Mutating an antibody against a DUF4351 protein

The target is a DUF4351 domain-containing protein from Fimbriiglobus ruber, and the sequence used here may be just one domain of it.

Target sequence: MEMTESQVVNEWISRGEARGRLVGRRQSLLRLLTKRFSGAVPDEVVRFINEQESPEVLDHWFDAAVEVYTFPQFLAVLKM

The binder is an antibody Fv, with residues numbered sequentially along each chain.

Starting design: VH: QVQLQESGAEVMKPGASVKISCKATGYTYTLYDDEWVKQRPGHGLEWIGEIYPNFGLIYYNEKFKGKATFTADTSSNTAYMQLSSLTSEDSAVYYCARSASDNEYWGQGTTLTVSS VL: DIELTQSPATLSVTPGDSVSLSCRASQSVSSYLHWYQQKSHESPRLLIKYVSTRASGIPSRFSGSGSGTDFTLSINSVETEDFGMYFCQQTFPLPYTFGGGTKLEIK

Predicted structure:
């Protein structure tokens, strides 16, 4: 079953919008961590966050990054 | 089933160094931290610090900075703690513990005796 | 460093009794308070994490409560395998610290 040209273009737009929301969530989380915990987020943590494809998990990590008091407490949330 | 196996008991002279190992088996988690705890009669449990091998992060209790050094070999799933410049105060049981996902695992403990 | 004071130092009970163990922090640890059991010649075992969440495989007779500076571990109907040492631990600020322990022993 083949898609029409209009269906293909609409799917491309939808995938681009979903990708943009993931990138935005990742960037917001990394910015928050840098501001709250004084210093560069370790490269391996940056990679781990950027490999997350679930916007719901990224939102959960963001909420945790707001709520915890220390960086190790945030890392405990990532292990889950 | 995850198991942590620590290296065997050690008897050392003052001034020496020792390296205690903690090998995990039956485990495939990609994200975890290893912690080290000291236990002496009359002093209870003391947290020495923790290492996140996947992130290259180490946190020491300030009391143990310069005494303890953590390393890890992720390919062999083994954590190490080196204790330097040993004194009688270092005589204790040393535990490793690993936190991964929703679980925590403890080694059997390594008894260190430092005597002249 | 945050000091955790456990009381009583020793509890002598008969199997079937219900008990409460206290842990008091020298300053607030929020909800970053955990409980461990250590039997003679064994490694510590995590019982309760974050005040009230039982660790995997821990029987429901163990429960935790409290907040801030005052915390309680409750054991409903003590069983013979429950005798041993109990420690609280805080993971609020570094360094993490443990309480001095409460010994639960058979009367």
């Amino acid at each position: 079953m083949e898609m029409t040209e209009s269906q293909v273009v609409n799917e491309w737009i939808s995938r681009g919008e979903a990708r943009g929301r993931l990138v935005g969530r990742r960037q917001s989380l990394l910015r928050l961590l840098t501001k709250r915990f004084s210093g560069a987020v370790p490269d391996e943590v940056v990679r781990f966050i950027n490999e997350q494809e679930s916007p719901e998990v990224l939102d959960h990590w963001f909420d945790a990054a707001v709520e915890v008091y220390t960086f190790p407490q945030f890392l405990a949330v990532l292990k889950m | 089933q995850v198991q942590l196996q620590e290296s065997g008991a050690e008897v050392m002279k003052p001034g020496a160094s020792v390296k205690i190992s903690c090998k995990a088996t039956g485990y495939t988690y990609t994200l975890y931290d290893d912690e080290w705890v000291k236990q002496r009669p009359g002093h209870g449990l003391e947290w020495i610090g923790e290492i996140y091998p996947n992130f290259g992060l180490i946190y020491y209790n300030e009391k143990f900075k310069g005494k303890a050094t953590f390393t890890a070999d992720t390919s062999s799933n083994t954590a190490y703690m080196q204790l330097s410049s040993l004194t009688s105060e270092d005589s204790a049981v040393y535990y490793c513990a690993r936190s991964a996902s929703d679980n925590e695992y403890w080694g059997q403990g390594t008894t260190l005796t430092v005597s002249s | 460093d945050i000091e955790l004071t456990q009381s009583p130092a020793t509890l002598s009970v008969t199997p079937g009794d219900s008990v409460s163990l206290s842990c008091r922090a020298s300053q607030s640890v929020s909800s970053y308070l955990h409980w461990y059991q250590q039997k003679s010649h064994e490694s510590p075992r995590l019982l309760i994490k974050y005040v009230s969440t039982r660790a995997s495989g821990i029987p429901s007779r163990f429960s935790g409560s409290g907040s801030g500076t005052d915390f309680t571990l409750s054991i409903n109907s003590v069983e013979t395998e429950d005798f041993g040492m109990y420690f609280c631990q805080q993971t609020f600020p570094l360094p993490y610290t443990f309480g001095g322990g409460t010994k639960l022993e058979i009367k």

The site is largely helical. Target V45, F48, L75 and L78 form a hydrophobic patch, with P42, E44, E51 and K79 around it and Y69, P72 and Q73 to one side. At the start, heavy-chain L31, Y52, F55 and L57 cover the patch, heavy-chain D33 forms a salt bridge with target K79, and the light chain meets target Y69 and Q73.

All structures and outcomes here are computed predictions, untested at the bench. Each mutant is built on the current lead, the best design so far, and compared with it.

Heavy-chain T30, in CDR-H1, has no steady contact with the target. Is T30K bad news for predicted binding?

Result: No, predicted binding rises, and this mutant becomes the current lead. The lysine grazes target F48, and light-chain S30 now rests against target Y69. A longer side chain may help by reaching the edge of the site.

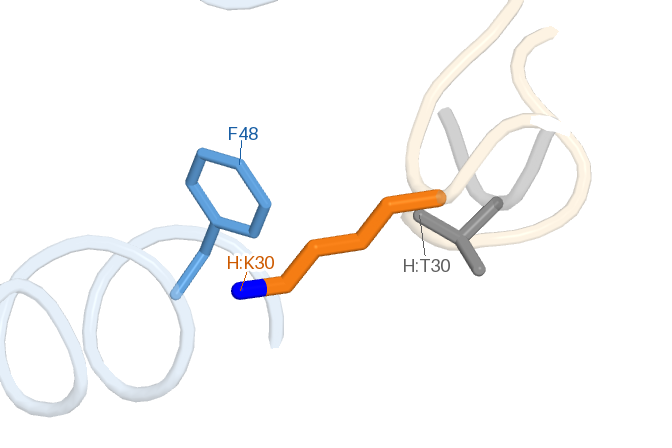
Heavy-chain T30K beside target F48, with the old side chain in gray, the new one in orange and target residues in blue. Only one of the repeated predictions is pictured each time, with dashes for its possible hydrogen bonds; a bond that most other predictions lack is treated as absent in the text.

Heavy-chain S99, in CDR-H3, lies against target K79. Is the binder predicted to be weaker or stronger with S99V?

Result: Weaker. Valine only brushes the lysine, while heavy-chain D33 loses its packing against that residue and light-chain S30 leaves target Y69. A branched side chain may fit less easily here in this lead.

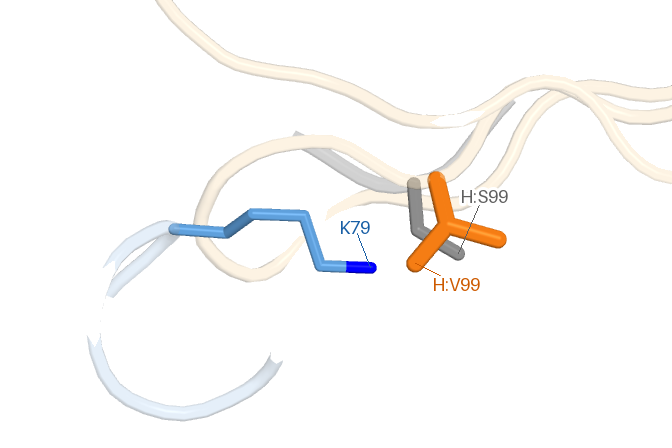
Heavy-chain S99V with target K79.

Light-chain Y32, in CDR-L1, rests against target Y69 and Q73 and hydrogen bonds to Q73. How does Y32D compare with the current lead?

Result: It probably underperforms by a wide margin. The mutant has no reliable modelled pose, so its contacts are unknown. A short, charged aspartate is presumably a poor substitute for the ring's broad surface.

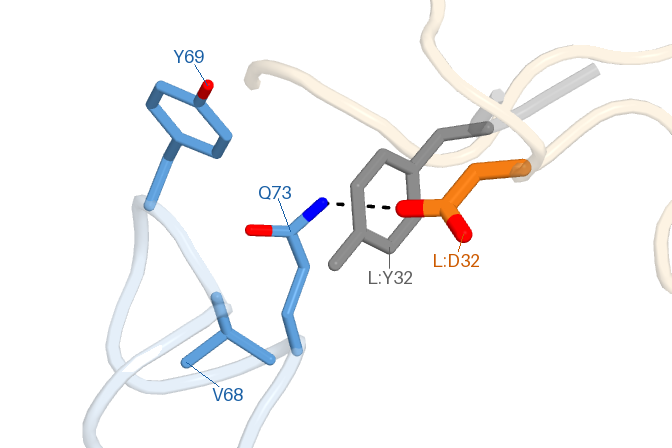
Light-chain Y32D with target V68, Y69 and Q73.

Back at heavy-chain S99, the serine is still nestled against target K79. Is predicted binding lower or higher after S99Q?

Result: Much lower. Glutamine hydrogen bonds to the lysine, but light-chain S30 loses target Y69. The new bond may not make up for fitting a longer side chain into this space.

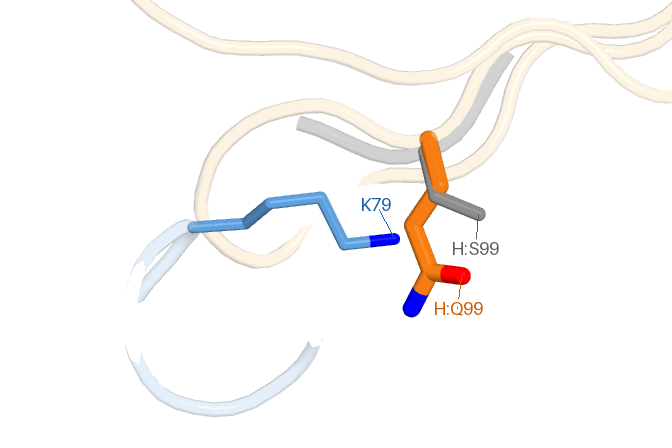
Heavy-chain S99Q with target K79.

Threonine would keep the hydroxyl of heavy-chain S99 and add a methyl group beside target K79. How would S99T change modelled engagement with the target?

Result: It weakens predicted engagement. Threonine touches the lysine just as serine does, so the contacts don't explain the drop. Even a little extra bulk may be awkward in this lead.

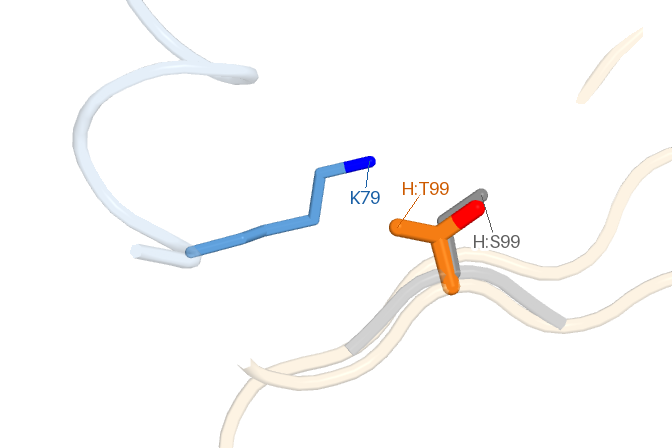
Heavy-chain S99T with target K79.

Heavy-chain Y32, in CDR-H1, makes only glancing contact with target K79. Could Y32E boost predicted binding?

Result: No, it likely reduces binding sharply, and the complex cannot be modelled with confidence. An acid near a lysine looks attractive, but the tyrosine may be doing something that glutamate cannot, such as supporting its own loop.

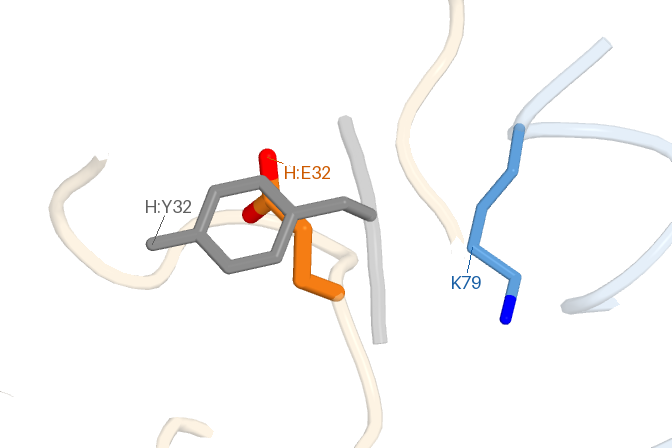
Heavy-chain Y32E with target K79.

Light-chain Y96, in CDR-L3, just brushes target P72. Is Y96W bad news for predicted binding?

Result: Yes, predicted binding suffers badly. Tryptophan sits more fully against the proline, and heavy-chain K30 gains a salt bridge with target E51, though light-chain S30 loses target Y69. These contacts hardly explain so large a drop. The bigger ring may crowd the region where the two antibody chains meet.

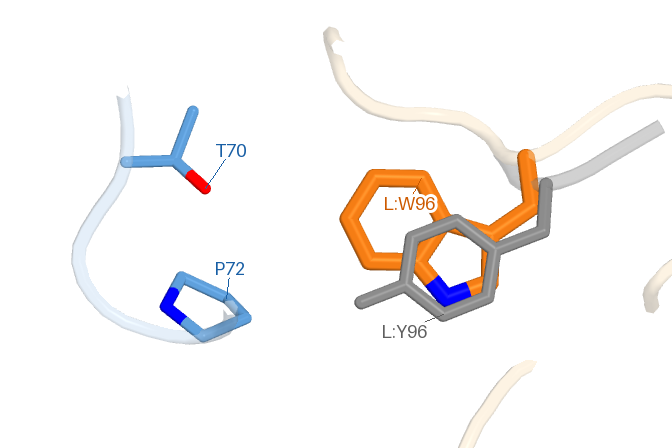
Light-chain Y96W with target T70 and P72.

Heavy-chain N54, in CDR-H2, lightly touches target E44. Weaker or stronger in the prediction: the binder with N54L?

Result: Stronger, and N54L joins T30K in the current lead. Leucine settles against target F48, and heavy-chain K30 forms a salt bridge with target E51. A nonpolar side chain probably suits the exposed phenylalanine better than an amide does, extending the cover over the hydrophobic patch.

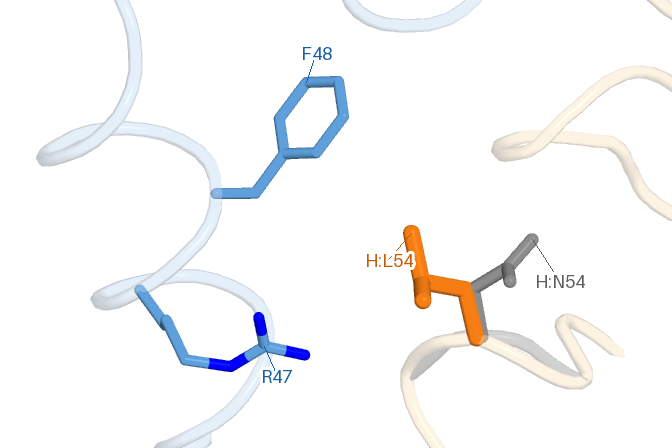
Heavy-chain N54L with target R47 and F48.

Nearby, heavy-chain Y52 lies against target L75 and K79. How does Y52N measure up to the current lead?

Result: It probably falls far short. Asparagine makes no lasting target contact, and the pose shifts. Heavy-chain K30 loses its salt bridge with target E51, and heavy-chain Y59 loses contact with target L75. The ring likely fills a space that helps set how the antibody sits.

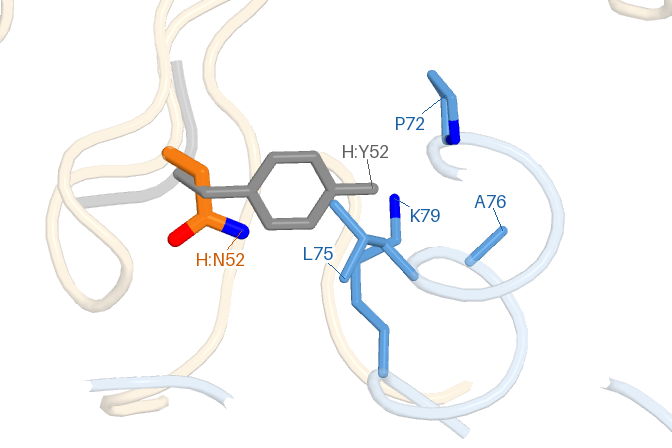
Heavy-chain Y52N with target P72, L75, A76 and K79.

Heavy-chain L31, in CDR-H1, contacts target F48, L78 and K79. Is predicted binding lower or higher after L31V?

Result: Higher, so the current lead now carries T30K, N54L and L31V. Valine keeps the same partners, and heavy-chain L57 gains contact with target L75. Heavy-chain D33 packs less against target K79 but retains its salt bridge. The smaller hydrophobic side chain may let neighboring loops settle more comfortably onto the patch.

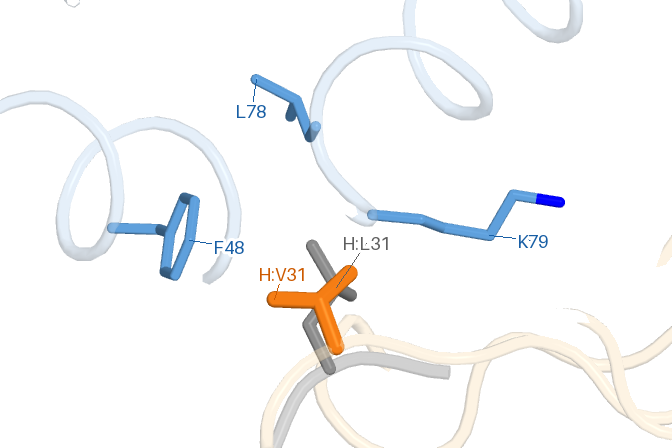
Heavy-chain L31V with target F48, L78 and K79.

In this lead, heavy-chain S99 hydrogen bonds to target K79. How would S99V change modelled engagement now?

Result: It leaves predicted engagement about the same, and the lead keeps serine. Valine hydrogen bonds to the lysine through a backbone contact. Heavy-chain S101 trades its backbone bond to target K79 for packing against K79 and M80. The salt bridge from heavy-chain K30 to target E51 goes, as does the bond from light-chain T91 to target Q73. Gains and losses may cancel, and the contrast with the earlier S99V suggests that the surrounding sequence matters.

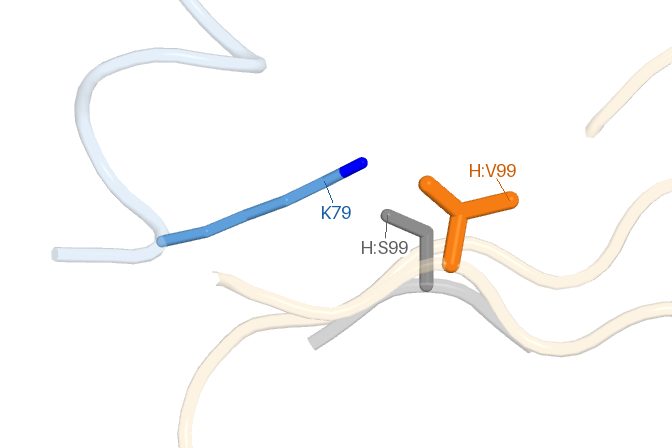
Heavy-chain S99V with target K79.

Light-chain Y32 still lies along target Y69 and Q73, with a hydrogen bond to Q73. Could Y32S boost predicted binding?

Result: No, it likely cuts binding substantially. Serine preserves a hydrogen bond to target Q73, but the ring's packing is gone and light-chain S30 loses target Y69. The bond alone appears to be insufficient.

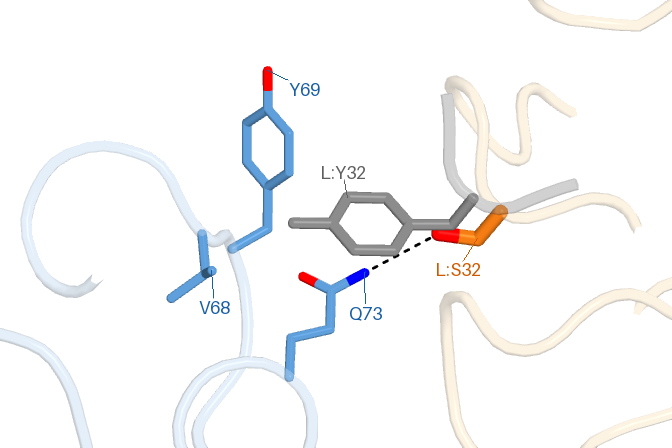
Light-chain Y32S with target V68, Y69 and Q73.

On the other chain, heavy-chain Y32 only skims target K79. Is Y32W bad news for predicted binding?

Result: Yes, predicted binding suffers, though less than with glutamate in the earlier lead. Tryptophan also skims the lysine, and heavy-chain D33 regains packing against it. The contacts don't account for the loss, but a different aromatic ring may only partly reproduce tyrosine's fit.

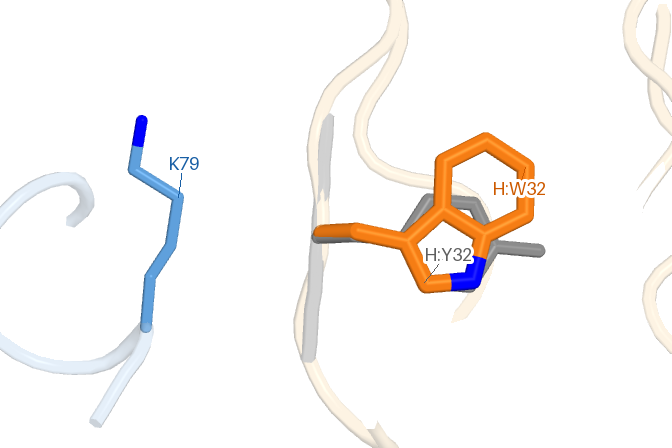
Heavy-chain Y32W with target K79.

Light-chain Y32 packs against target Y69 and Q73 and bonds to the latter. With N54L and L31V now in the heavy chain, is light-chain Y32D predicted to be weaker or stronger?

Result: Weaker. Aspartate hydrogen bonds to target Q73, and light-chain F92 gains packing there. However, light-chain T91 and F92 lose their backbone bonds to that glutamine, and light-chain S30 loses target Y69. As with serine, a small polar residue seems unable to replace the ring.

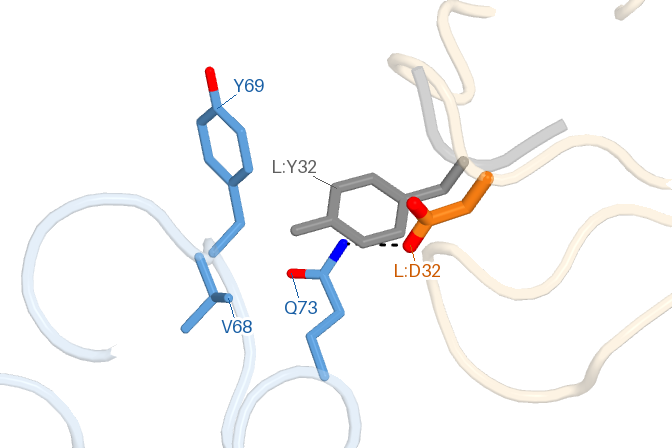
Light-chain Y32D with target V68, Y69 and Q73.

Heavy-chain F55, in CDR-H2, sits among target E44, V45, F48, L75 and L78. How does F55H compare with the current lead?

Result: It probably does far worse, and no trustworthy pose emerges. Histidine keeps a ring but is smaller and more polar, which likely makes it a poor match for the center of the hydrophobic patch.

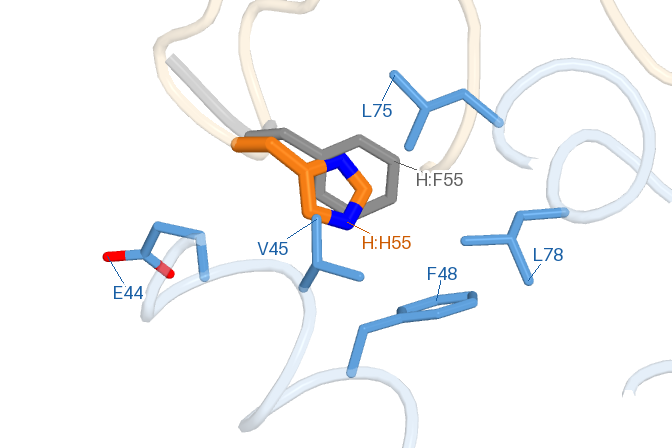
Heavy-chain F55H, laid onto the earlier design's pose, with target E44, V45, F48, L75 and L78.

Glutamine would put a neutral amide at heavy-chain Y32, which grazes target K79. Is predicted binding lower or higher after Y32Q?

Result: Much lower. Glutamine makes the same faint contact, so the interface offers no explanation. Because a neutral residue also fares badly, glutamate's charge is unlikely to be the whole reason for its earlier result.

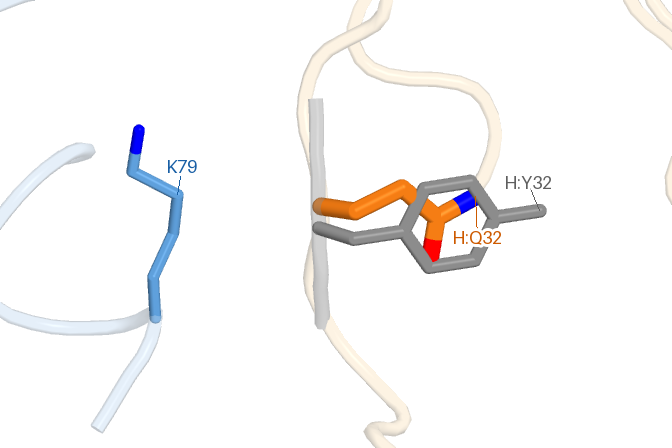
Heavy-chain Y32Q with target K79.

Heavy-chain S101, in CDR-H3, shares a backbone-to-backbone hydrogen bond with target K79. How would S101F change modelled engagement?

Result: It weakens predicted engagement. The backbone bond survives and the ring reaches target M80, but heavy-chain S99 loses its hydrogen bond to target K79. The added bulk may disturb the loop's fit around the lysine.

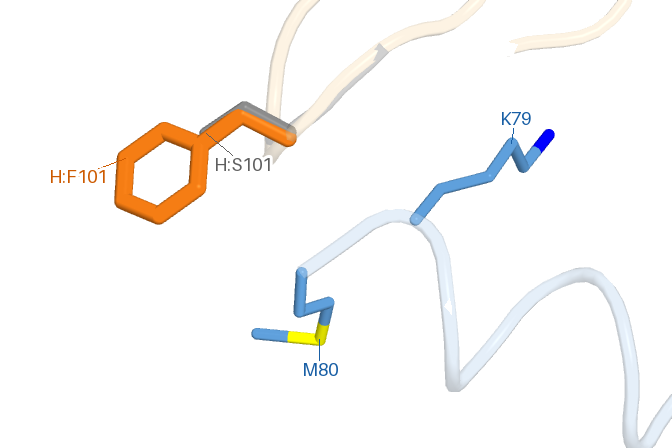
Heavy-chain S101F with target K79 and M80.

Lysine would bring a positive charge to heavy-chain Y32, at the fringe of target K79. Could Y32K boost predicted binding?

Result: No, it likely reduces binding greatly. The new lysine has no stable target contact. Heavy-chain D33 gains packing against target K79, but heavy-chain K30 loses target E51, heavy-chain V31 loses target L78, and heavy-chain S101 loses its backbone bond to target K79. Charge repulsion may contribute, though loss of the ring better explains why acidic, neutral and basic replacements all fare so poorly.

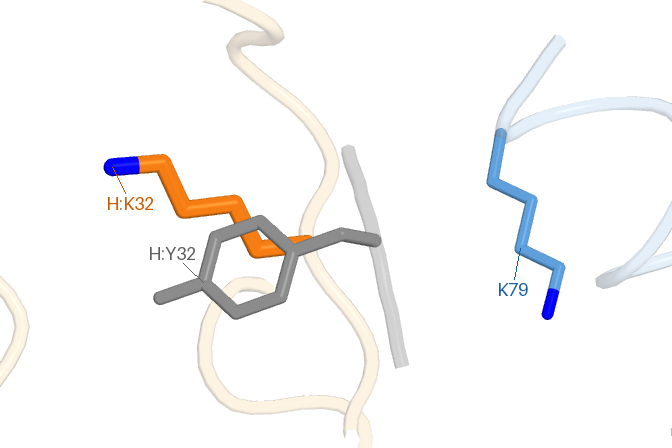
Heavy-chain Y32K with target K79.

The best design overall carries heavy-chain T30K, L31V and N54L, with the light chain unchanged. It is predicted to bind far better than the starting design, and its interface is modelled with confidence.

Final design: VH: QVQLQESGAEVMKPGASVKISCKATGYTYKVYDDEWVKQRPGHGLEWIGEIYPLFGLIYYNEKFKGKATFTADTSSNTAYMQLSSLTSEDSAVYYCARSASDNEYWGQGTTLTVSS VL: DIELTQSPATLSVTPGDSVSLSCRASQSVSSYLHWYQQKSHESPRLLIKYVSTRASGIPSRFSGSGSGTDFTLSINSVETEDFGMYFCQQTFPLPYTFGGGTKLEIK

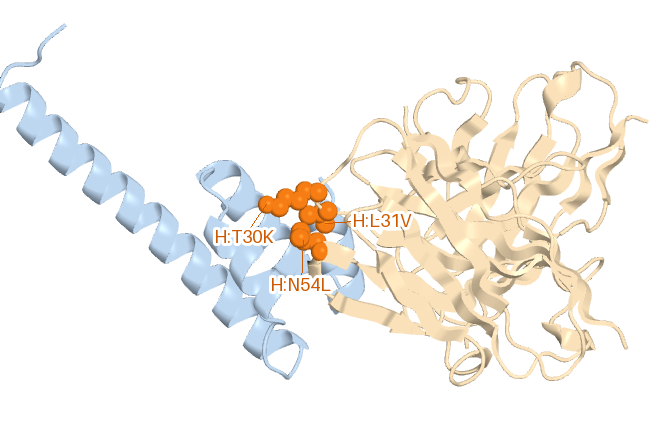
The whole final complex, with the target in pale blue, the binder in pale orange and the side chains that differ from the start as orange spheres.

For this target, the predictions favor nonpolar cover over the patch formed by V45, F48, L75 and L78. Heavy-chain F55 takes the center, flanked by Y52 and L57, with a compact valine at 31 and a leucine at 54. Heavy-chain Y59 extends the cover to target P72. At the rim, they favor heavy-chain K30 opposite target E51, while target K79 is held by heavy-chain D33 and the small serines at 99 and 101. Target Y69 and Q73 are best served by the ring of light-chain Y32, supported by light-chain S30, F92 and the backbone of T91.

The predictions argue against smaller, more polar residues at heavy-chain 52 and 55 or light-chain 32, even where a hydrogen bond survives. Extra bulk at heavy-chain 99 and 101 or light-chain 96 brings no predicted gain and usually a loss. They also favor keeping heavy-chain Y32, which hardly meets the target yet outperforms every replacement tried.